Shaping an antibody against an FeS cluster biogenesis protein

A site that mixes hydrophobic side chains, carboxylates and exposed backbone poses a chemical problem: a binder must cover the nonpolar surface while giving partners to the polar groups it takes out of water. Here the site belongs to an FeS cluster biogenesis domain-containing protein from an Acidobacteriota bacterium, and the binder is an antibody Fv. All structures and binding effects are computed and would need confirming by experiment.

Target sequence: MKIDLTPDAAEHLKRDLDGRILRIAFTTGCGGSGYRLASASEPLDGDRVIELDGVRVALDEMAASRLDGAVIIYDAEEDGYSLDHPDAVEAAWCG

Starting heavy and light chains: VH: EVQLVQSGAEVKKPGSSVKVSCKASGGSFSRSAISWVRQAPGQGLEWMGGIIGINGATNYAQKFQGRVTITADESTSTAYMELSSLRSEDTAVYYCARGINPSYFKVEIKVSWGQGTLVTVSS VL: NFMLTQPHSVSESPGKTVTISCTRSSGSIDPDDLYWYQQRPGSAPTTVIYRDGRRPSGVPDRFSGSIDSSSNSASLTISGLKTEDEADYYCQSVDFSTGYVVFGGGTKLTVL

Co-folded model of the target and the binder:
Amino acid sequence: MKIDLTPDAAEHLKRDLDGRILRIAFTTGCGGSGYRLASASEPLDGDRVIELDGVRVALDEMAASRLDGAVIIYDAEEDGYSLDHPDAVEAAWCG
Amino acid sequence: EVQLVQSGAEVKKPGSSVKVSCKASGGSFSRSAISWVRQAPGQGLEWMGGIIGINGATNYAQKFQGRVTITADESTSTAYMELSSLRSEDTAVYYCARGINPSYFKVEIKVSWGQGTLVTVSS
Amino acid sequence: NFMLTQPHSVSESPGKTVTISCTRSSGSIDPDDLYWYQQRPGSAPTTVIYRDGRRPSGVPDRFSGSIDSSSNSASLTISGLKTEDEADYYCQSVDFSTGYVVFGGGTKLTVL
């Protein structure tokens, strides 16, 4: 499984996460299939953990199996981050 | 900071419908996930459903399935909740609450709450 | 399909510390998806803790959140209690199998 992040995303994430993990989870129940991005202090049991340019990213089993080739992108207009991957297009409502 | 302003209080008869609006300002509506939450007098918070601003995807609590319709108008940054077949037990304060679209990550995700809309259902 | 259980009420004296628990009935409690809201009488809820125990800007640092995996619970701790802290407090998480938002039943905090 190969996941990348843009140099801009790496720079901003290091600052924003402040040593925490970016966690990516797959969900099927939030009005459709989609991925949830959040910060976390620790990975959950069963997460696949990778390090990208000093940023630790944890993926649950479903996300790890589906997000090969994904790129984490920084959106400067919204000061936020998203996934660029065909399977990450659909947004689902969760909480 | 995101601000949510809701439509005013309403008095309704049993069997009618109510539509409450929630206008968002100060953030990206397309990146918003808007919940509707109600609170009957002296009771706790009860989630009714929600909508994603970018694509209008909805989810409804099973209790309200078939009676609630949640919509959004991105051009006006406004979400709507319509509750039909009103009963006296639907008397409550109705809140909208804004979080972030789950496909985005932001450092500070403060759920913002509207001021609430009192809906009174009486005969 | 889980519940979040909170004590109905707690009370404590000004200047002291109180802890409000929030126990998840099934499935593991998720620190990345655990929120706490304060609701003063007659007012809308406001967020005091979001994901991973973080405080929004403007919330005093005497409010803190934590997770205890062994008891499958979250805690809101308020130190240096002030009379303005008297409010109802709700925890909230999401059931990712359905996408439903789940609120705890609420805890009335009395400062005596």
């Amino acid at each position: 499984m190969k996941i990348d992040l843009t140099p801009d995303a790496a720079e901003h994430l290091k600052r924003d996460l402040d040593g925490r993990i970016l966690r990516i989870a797959f969900t099927t129940g939030c009005g459709g299939s989609g991925y949830r991005l959040a910060s976390a202090s620790e990975p959950l049991d069963g997460d696949r953990v990778i390090e990208l340019d000093g940023v630790r990213v944890a993926l649950d089993e479903m996300a790890a199996s589906r997000l090969d080739g994904a790129v984490i992108i920084y959106d400067a207009e919204e000061d936020g981050y998203s996934l660029d991957h065909p399977d990450a297009v659909e947004a689902a409502w969760c909480g | 900071e995101v601000q949510l302003v809701q439509s005013g209080a309403e008095v309704k008869k049993p069997g009618s419908s109510v539509k409450v609006s929630c206008k968002a300002s100060g953030g990206s509506f397309s990146r918003s996930a808007i919940s509707w939450v109600r609170q009957a007098p002296g009771q706790g918070l009860e989630w009714m459903g929600g909508i994603i601003g970018i694509n209008g995807a909805t989810n409804y609590a099973q209790k309200f399935q078939g009676r609630v319709t949640i919509t959004a108008d991105e051009s006006t940054s406004t979400a709507y909740m319509e509750l039909s077949s009103l009963r006296s037990e639907d008397t409550a304060v109705y809140y909208c609450a804004r979080g972030i679209n789950p496909s985005y990550f932001k450092v500070e995700i403060k759920v913002s709450w509207g001021q609430g809309t009192l809906v009174t259902v009486s005969s | 399909n889980f519940m979040l259980t909170q004590p109905h009420s707690v009370s404590e004296s000004p200047g002291k510390t109180v802890t409000i628990s929030c126990t998840r009935s099934s499935g593991s409690i998720d620190p990345d998806d655990l929120y706490w809201y304060q609701q003063r009488p007659g007012s809308a809820p406001t967020t005091v803790i979001y994901r991973d125990g973080r405080r929004p800007s403007g919330v005093p640092d005497r409010f803190s959140g934590s997770i205890d995996s062994s008891s499958n619970s979250a805690s809101l701790t308020i130190s240096g209690l002030k009379t303005e802290d008297e409010a109802d407090y709700y925890c909230q998480s999401v059931d990712f199998s359905t996408g439903y938002v789940v609120f705890g039943g609420g805890t009335k905090l009395t400062v005596l």

Numbering runs sequentially along each chain rather than by an antibody scheme. Antibody residues are labelled heavy or light, and numbered residues without either label belong to the target. Each round is compared with the current lead, initially the starting design.

Round 1 changes heavy F to Y at position 105, in CDR-H3, and predicted affinity is higher. Both rings lie against target L13, L17, L22, L37, A38, S39 and Y81, and the backbone hydrogen bond to Y81 persists. The gain may be indirect, since heavy R98 acquires a salt bridge to E78 and heavy Y104 a hydrogen bond to D75. This variant becomes the current lead.

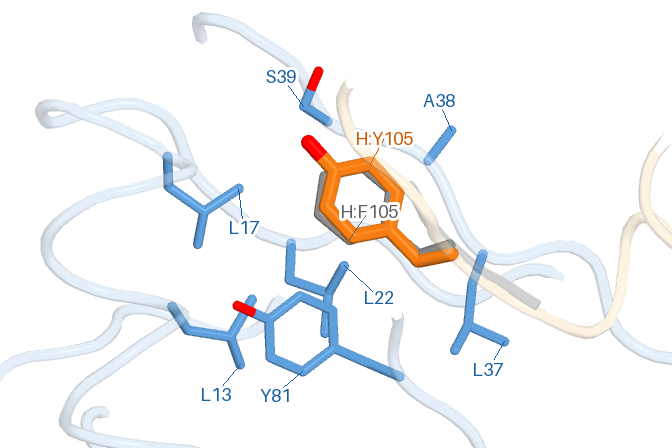
Heavy F to Y at position 105 near target L13, L17, L22, L37 and Y81, with the old side chain gray, the new one orange and the target blue. The close-ups each come from a single predicted structure, whose polar contacts are dashed; the description keeps to bonds found in a majority of the models.

Round 2 combines heavy I to V at position 52, N to L at 101 and Y to K at 105 with light F to L at 96. Predicted affinity is much lower, and no reliable binding mode emerges. Putting a charge among the leucines around heavy 105 is a plausible cause, although the mutations are not separated.

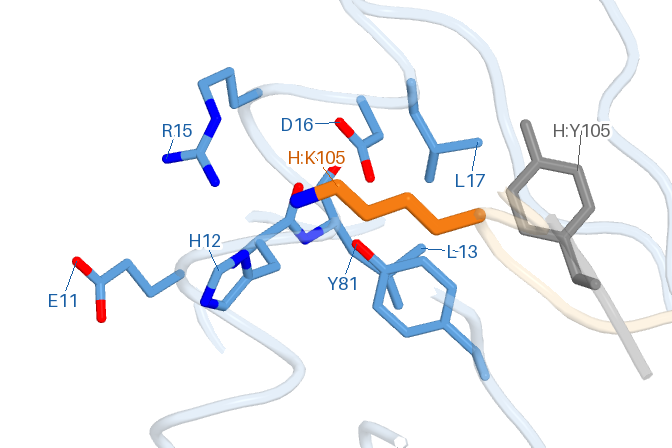
Heavy Y to K at position 105, overlaid on the earlier pose near target L13, D16, L17 and Y81.

Round 3 makes heavy I to T at position 34, R to E at 98 and S to T at 103, plus light D to R at 33. The set is predicted to be strongly deleterious, and the complex cannot be modelled with confidence. In the lead, heavy S103 pairs with the Y35 backbone and heavy R98 with E78. Reversing that charge could turn attraction into repulsion, though the other mutations may contribute.

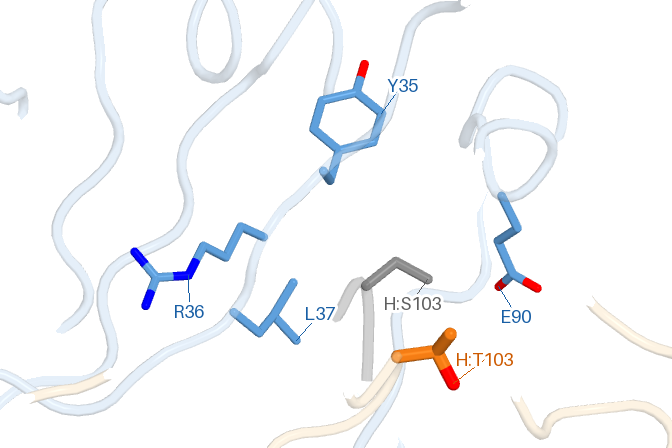
Heavy S to T at position 103, overlaid on the earlier pose near target Y35, R36 and L37.

Round 4 pairs heavy A to F at position 33 with light F to V at 96, giving lower predicted affinity. The new CDR-H1 ring touches W93 and G95, but the CDR-L3 valine gives up packing against R36 and C94. Hydrogen bonds to the backbone of Y35, A91 and W93 also disappear, and these losses apparently outweigh new polar contacts with R36.

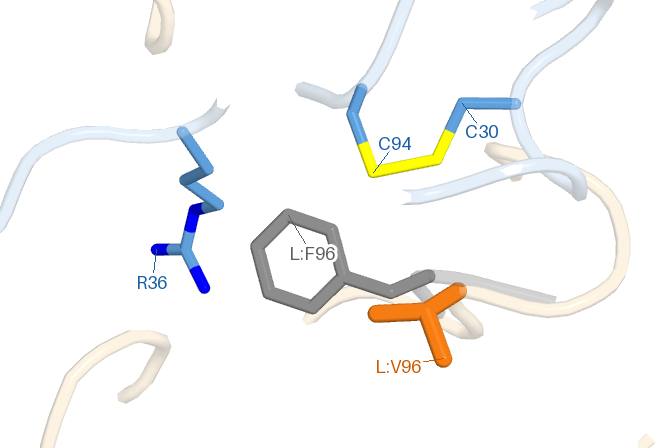
Light F to V at position 96, with target C30, R36 and C94.

In round 5, heavy Y to H at position 104 sharply lowers predicted affinity. The tyrosine hydrogen bonds to D75 and lies along E78, G80, Y81 and S82, whereas the histidine variant has no dependable pose. Histidine may suit this environment poorly, but the contacts do not establish why.

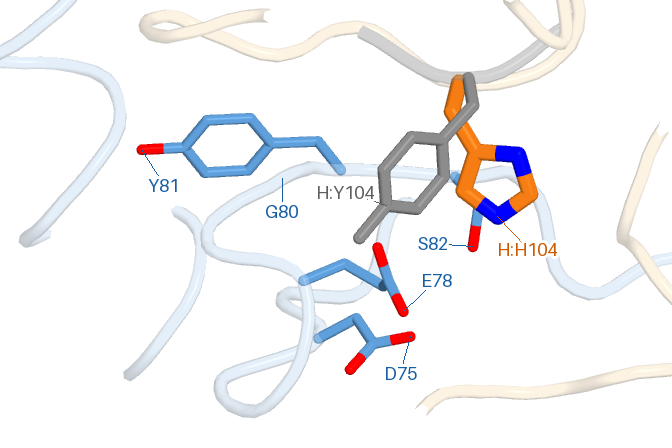
Heavy Y to H at position 104, with target D75, E78, Y81 and S82.

Round 6 introduces heavy I to K at position 52, N to I at 59 and R to H at 98, with light S to L at 97. Predicted affinity is far lower, and the binding geometry is uncertain. Heavy I52 and N59 both contact target W93 in the lead. Disturbing them could be costly, as could removing the arginine that pairs with E78.

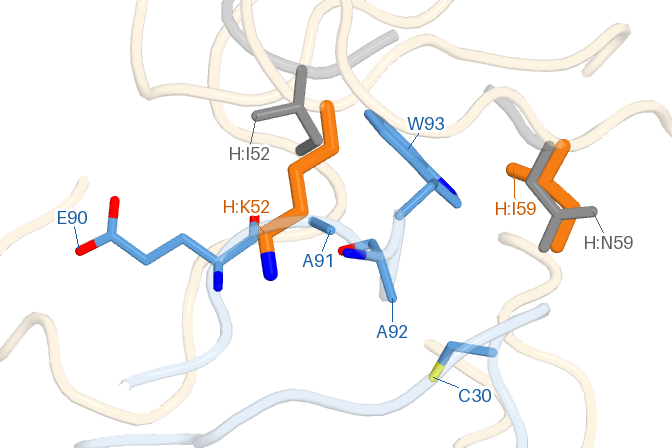
Heavy I to K at position 52 and N to I at 59, overlaid on the earlier pose near target A91, A92 and W93.

Round 7 tries heavy Y to P at position 104, which is predicted to be strongly deleterious. No convincing complex results. Proline removes the aromatic ring and the backbone NH, and its restricted geometry may distort the loop that presents heavy Y105.

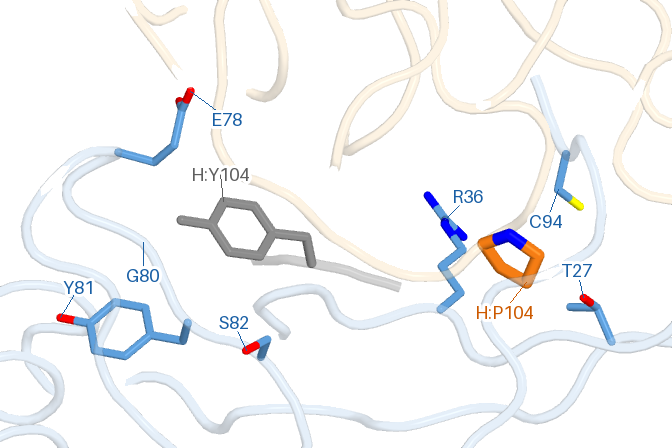
Heavy Y to P at position 104, overlaid on the earlier pose near target E78, G80, Y81 and S82.

Round 8 tries heavy V to P at position 107, which is predicted to be beneficial. Proline keeps the valine's contact with D16 and adds Y81, although light G99 loses a backbone hydrogen bond to G95. Here its rigidity may steady a useful CDR-H3 conformation. The mutation joins the current lead.

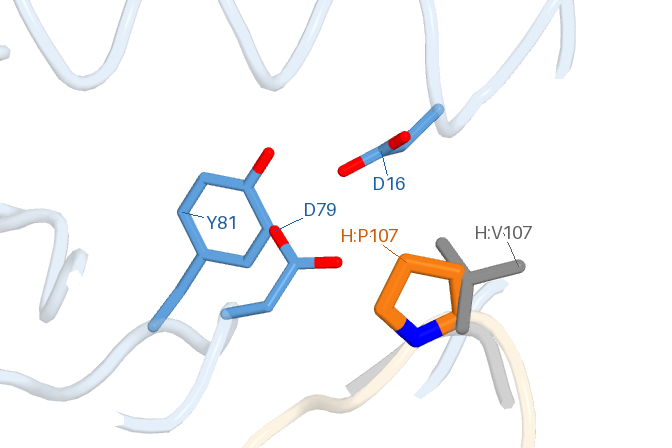
Heavy V to P at position 107, with target D16, D79 and Y81.

Round 9 changes heavy N to V at position 55, N to F at 101 and K to H at 106, along with light G to L at 99. Predicted affinity falls steeply, leaving no trustworthy pose. In the lead, heavy N55, heavy K106 and light G99 hydrogen bond to A91, E78 and W93 respectively, so several polar anchors may be disrupted together.

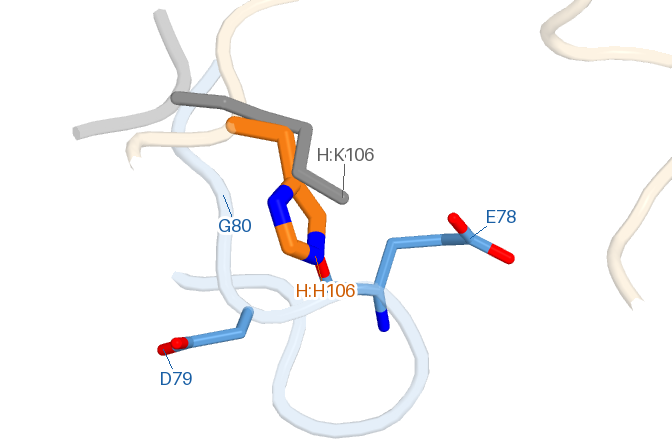
Heavy K to H at position 106, overlaid on the earlier pose near target E78, D79 and G80.

With heavy G to F at position 50, round 10 gives lower predicted affinity. The CDR-H2 glycine only grazes W93. Phenylalanine packs against it, but heavy A33 and heavy W47 cease to do so, suggesting that the added bulk displaces existing packing.

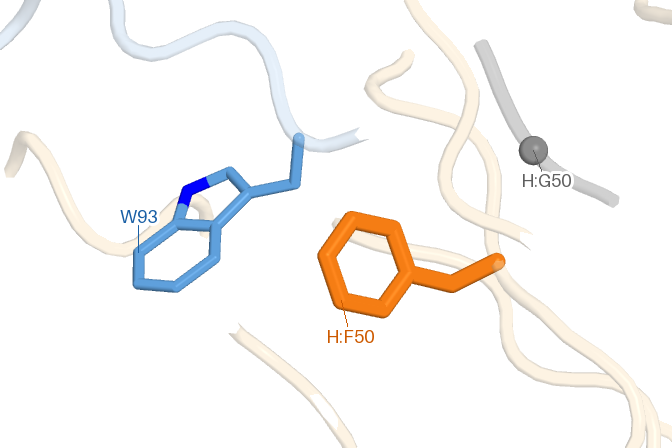
Heavy G to F at position 50, with target W93.

Round 11 joins heavy I to W at position 51 with Y to L at 105, and predicted affinity is much lower. The complex has no reliable geometry. Leucine is hydrophobic but may fill the leucine-lined pocket less well than a ring, while the bulky tryptophan could separately disturb CDR-H2.

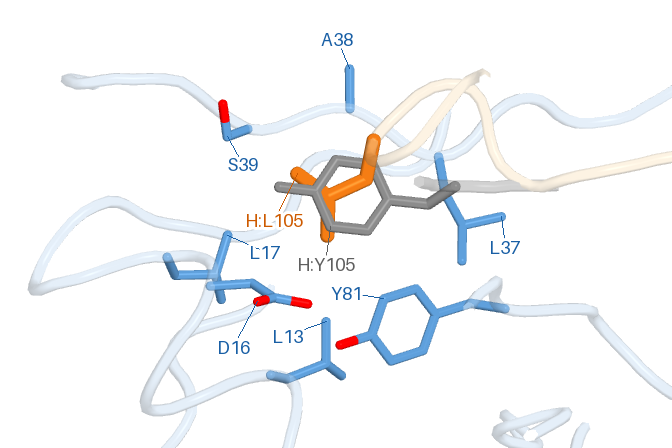
Heavy Y to L at position 105, with target L13, L17, L37 and Y81.

Round 12 repeats heavy Y to P at position 104, now alongside heavy P107. Again it is predicted to be strongly deleterious, with no credible pose. In this lead the tyrosine touches Y81 and S82 without bonding to D75, so loss of that bond cannot explain the result. Backbone distortion remains plausible.

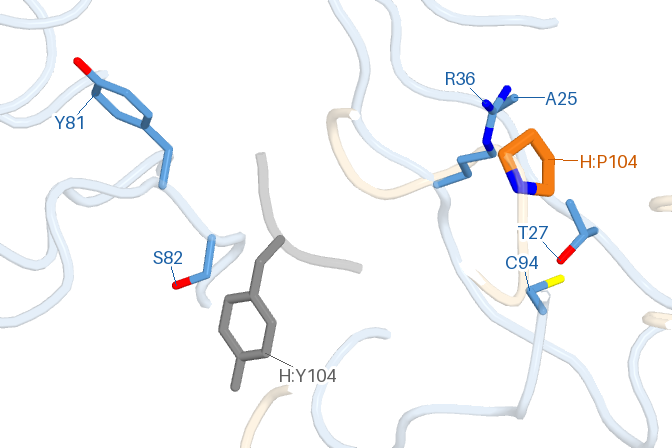
Heavy Y to P at position 104, overlaid on the earlier pose near target R36, Y81 and S82.

Round 13 changes heavy N to F at position 101 alone, and predicted affinity is lower. The asparagine only brushes A91, whereas the ring reaches E90. However, heavy I52 and heavy N55 lose their contacts with A91, and heavy P107 loses Y81. The ring seems to gain its contact by unsettling others.

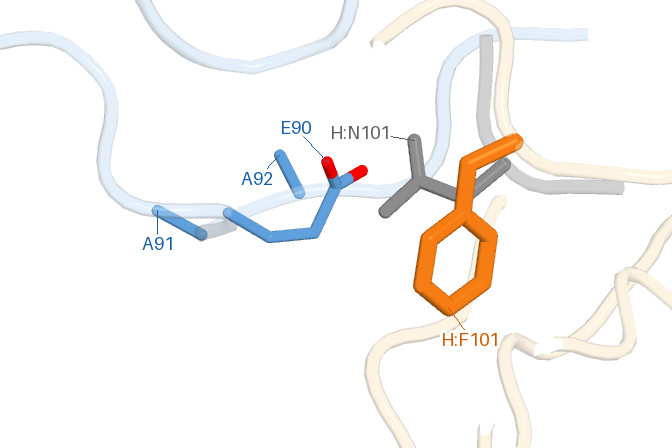
Heavy N to F at position 101, with target E90, A91 and A92.

Round 14 combines heavy S to T at position 28, I to L at 54, N to H at 101 and Y to A at 104. Together they are predicted to be beneficial, and all are carried forward. Threonine keeps the E78 contacts and adds a hydrogen bond to D75, leucine reaches V89, and histidine bonds to the A92 backbone. Alanine retains only glancing contact with Y81 and S82, so the ring at heavy 104 is dispensable in this setting. No single mutation can take the credit.

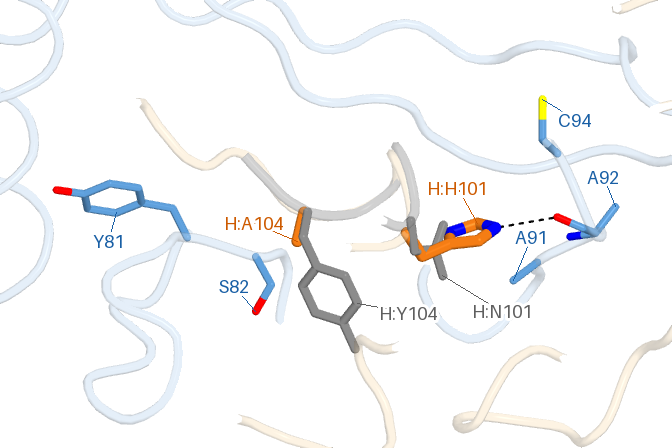
Heavy Y to A at position 104 and N to H at 101, with target Y81, S82, A91 and A92.

Round 15 makes heavy A to I at position 57 and K to L at 106. Predicted affinity is far lower. The lysine forms a salt bridge with E78 and hydrogen bonds to its backbone, neither of which a leucine side chain can do. The isoleucine adds little, and CDR-H2 loses contacts with A91 and A92, so both mutations may contribute.

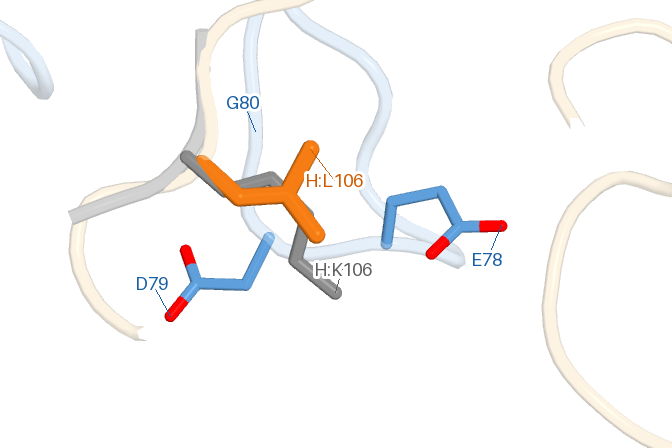
Heavy K to L at position 106, with target E78, D79 and G80.

In round 16, heavy R to N at position 31 and light D to N at 33 give higher predicted affinity, and both enter the current lead. Heavy N31 replaces the D75 salt bridge with a hydrogen bond, keeping E78 but releasing S82. Light N33 merely skims G95. Heavy K106 gains packing against D79 and heavy P107 regains Y81, suggesting that CDR-H3 seats better.

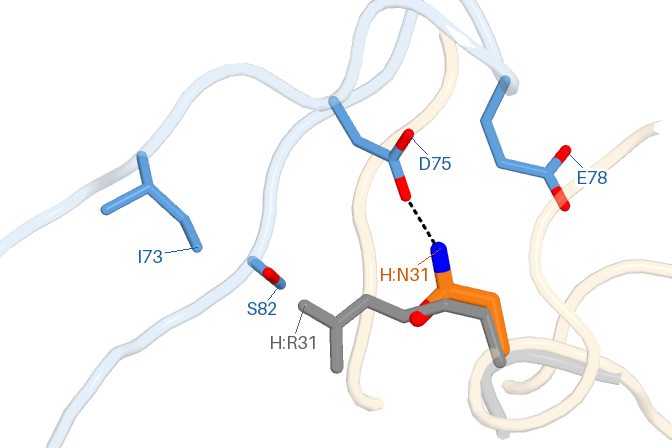
Heavy R to N at position 31, with target D75, E78 and S82.

Round 17 changes heavy I to Y at position 34, in CDR-H1, and is predicted to be deleterious. Either residue makes only marginal contact with W93. Heavy K106 loses packing against E78 and D79, which hints at an indirect cost despite other new contacts with E77 and E78.

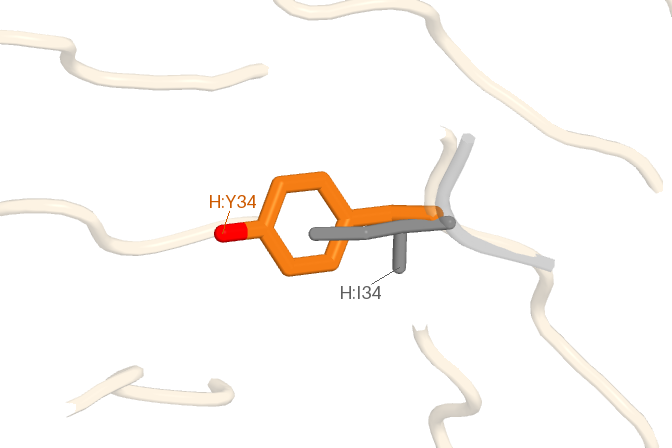
Heavy I to Y at position 34, with no target residue close enough to draw.

The best design is the lead from round 16, with much higher predicted affinity than the start. It carries heavy T28, N31, L54, H101, A104, Y105 and P107, plus light N33.

Final sequences: VH: EVQLVQSGAEVKKPGSSVKVSCKASGGTFSNSAISWVRQAPGQGLEWMGGIIGLNGATNYAQKFQGRVTITADESTSTAYMELSSLRSEDTAVYYCARGIHPSAYKPEIKVSWGQGTLVTVSS VL: NFMLTQPHSVSESPGKTVTISCTRSSGSIDPDNLYWYQQRPGSAPTTVIYRDGRRPSGVPDRFSGSIDSSSNSASLTISGLKTEDEADYYCQSVDFSTGYVVFGGGTKLTVL

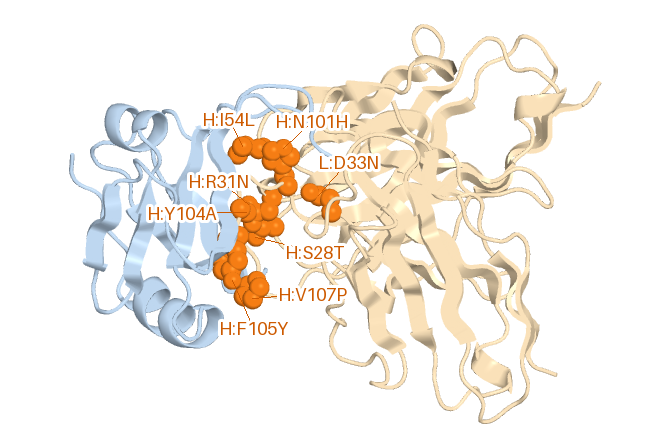
The final complex, with the target pale blue, the antibody pale orange and the side chains that differ from the start as orange spheres.

For this target, the predictions favor an aromatic residue at heavy 105, preferably tyrosine, in the leucine-lined pocket, with proline at heavy 107 against D16 and Y81. At the acidic patch, they favor keeping heavy R98 and heavy K106 near E78, with neutral hydrogen bond donors at heavy 28 and 31 facing D75. The loop from V89 to G95 is best matched by aliphatic side chains at heavy 52 and 54 and polar partners for its backbone at heavy 55 and 101, with light F96 and light G99 retained. Many of these preferences rest on mutations made together.

The predictions disfavor added bulk near W93 at heavy 34 or 50, phenylalanine at heavy 101, and proline or histidine at heavy 104. They favor judging each new contact by what the rest of the interface gives up to make it.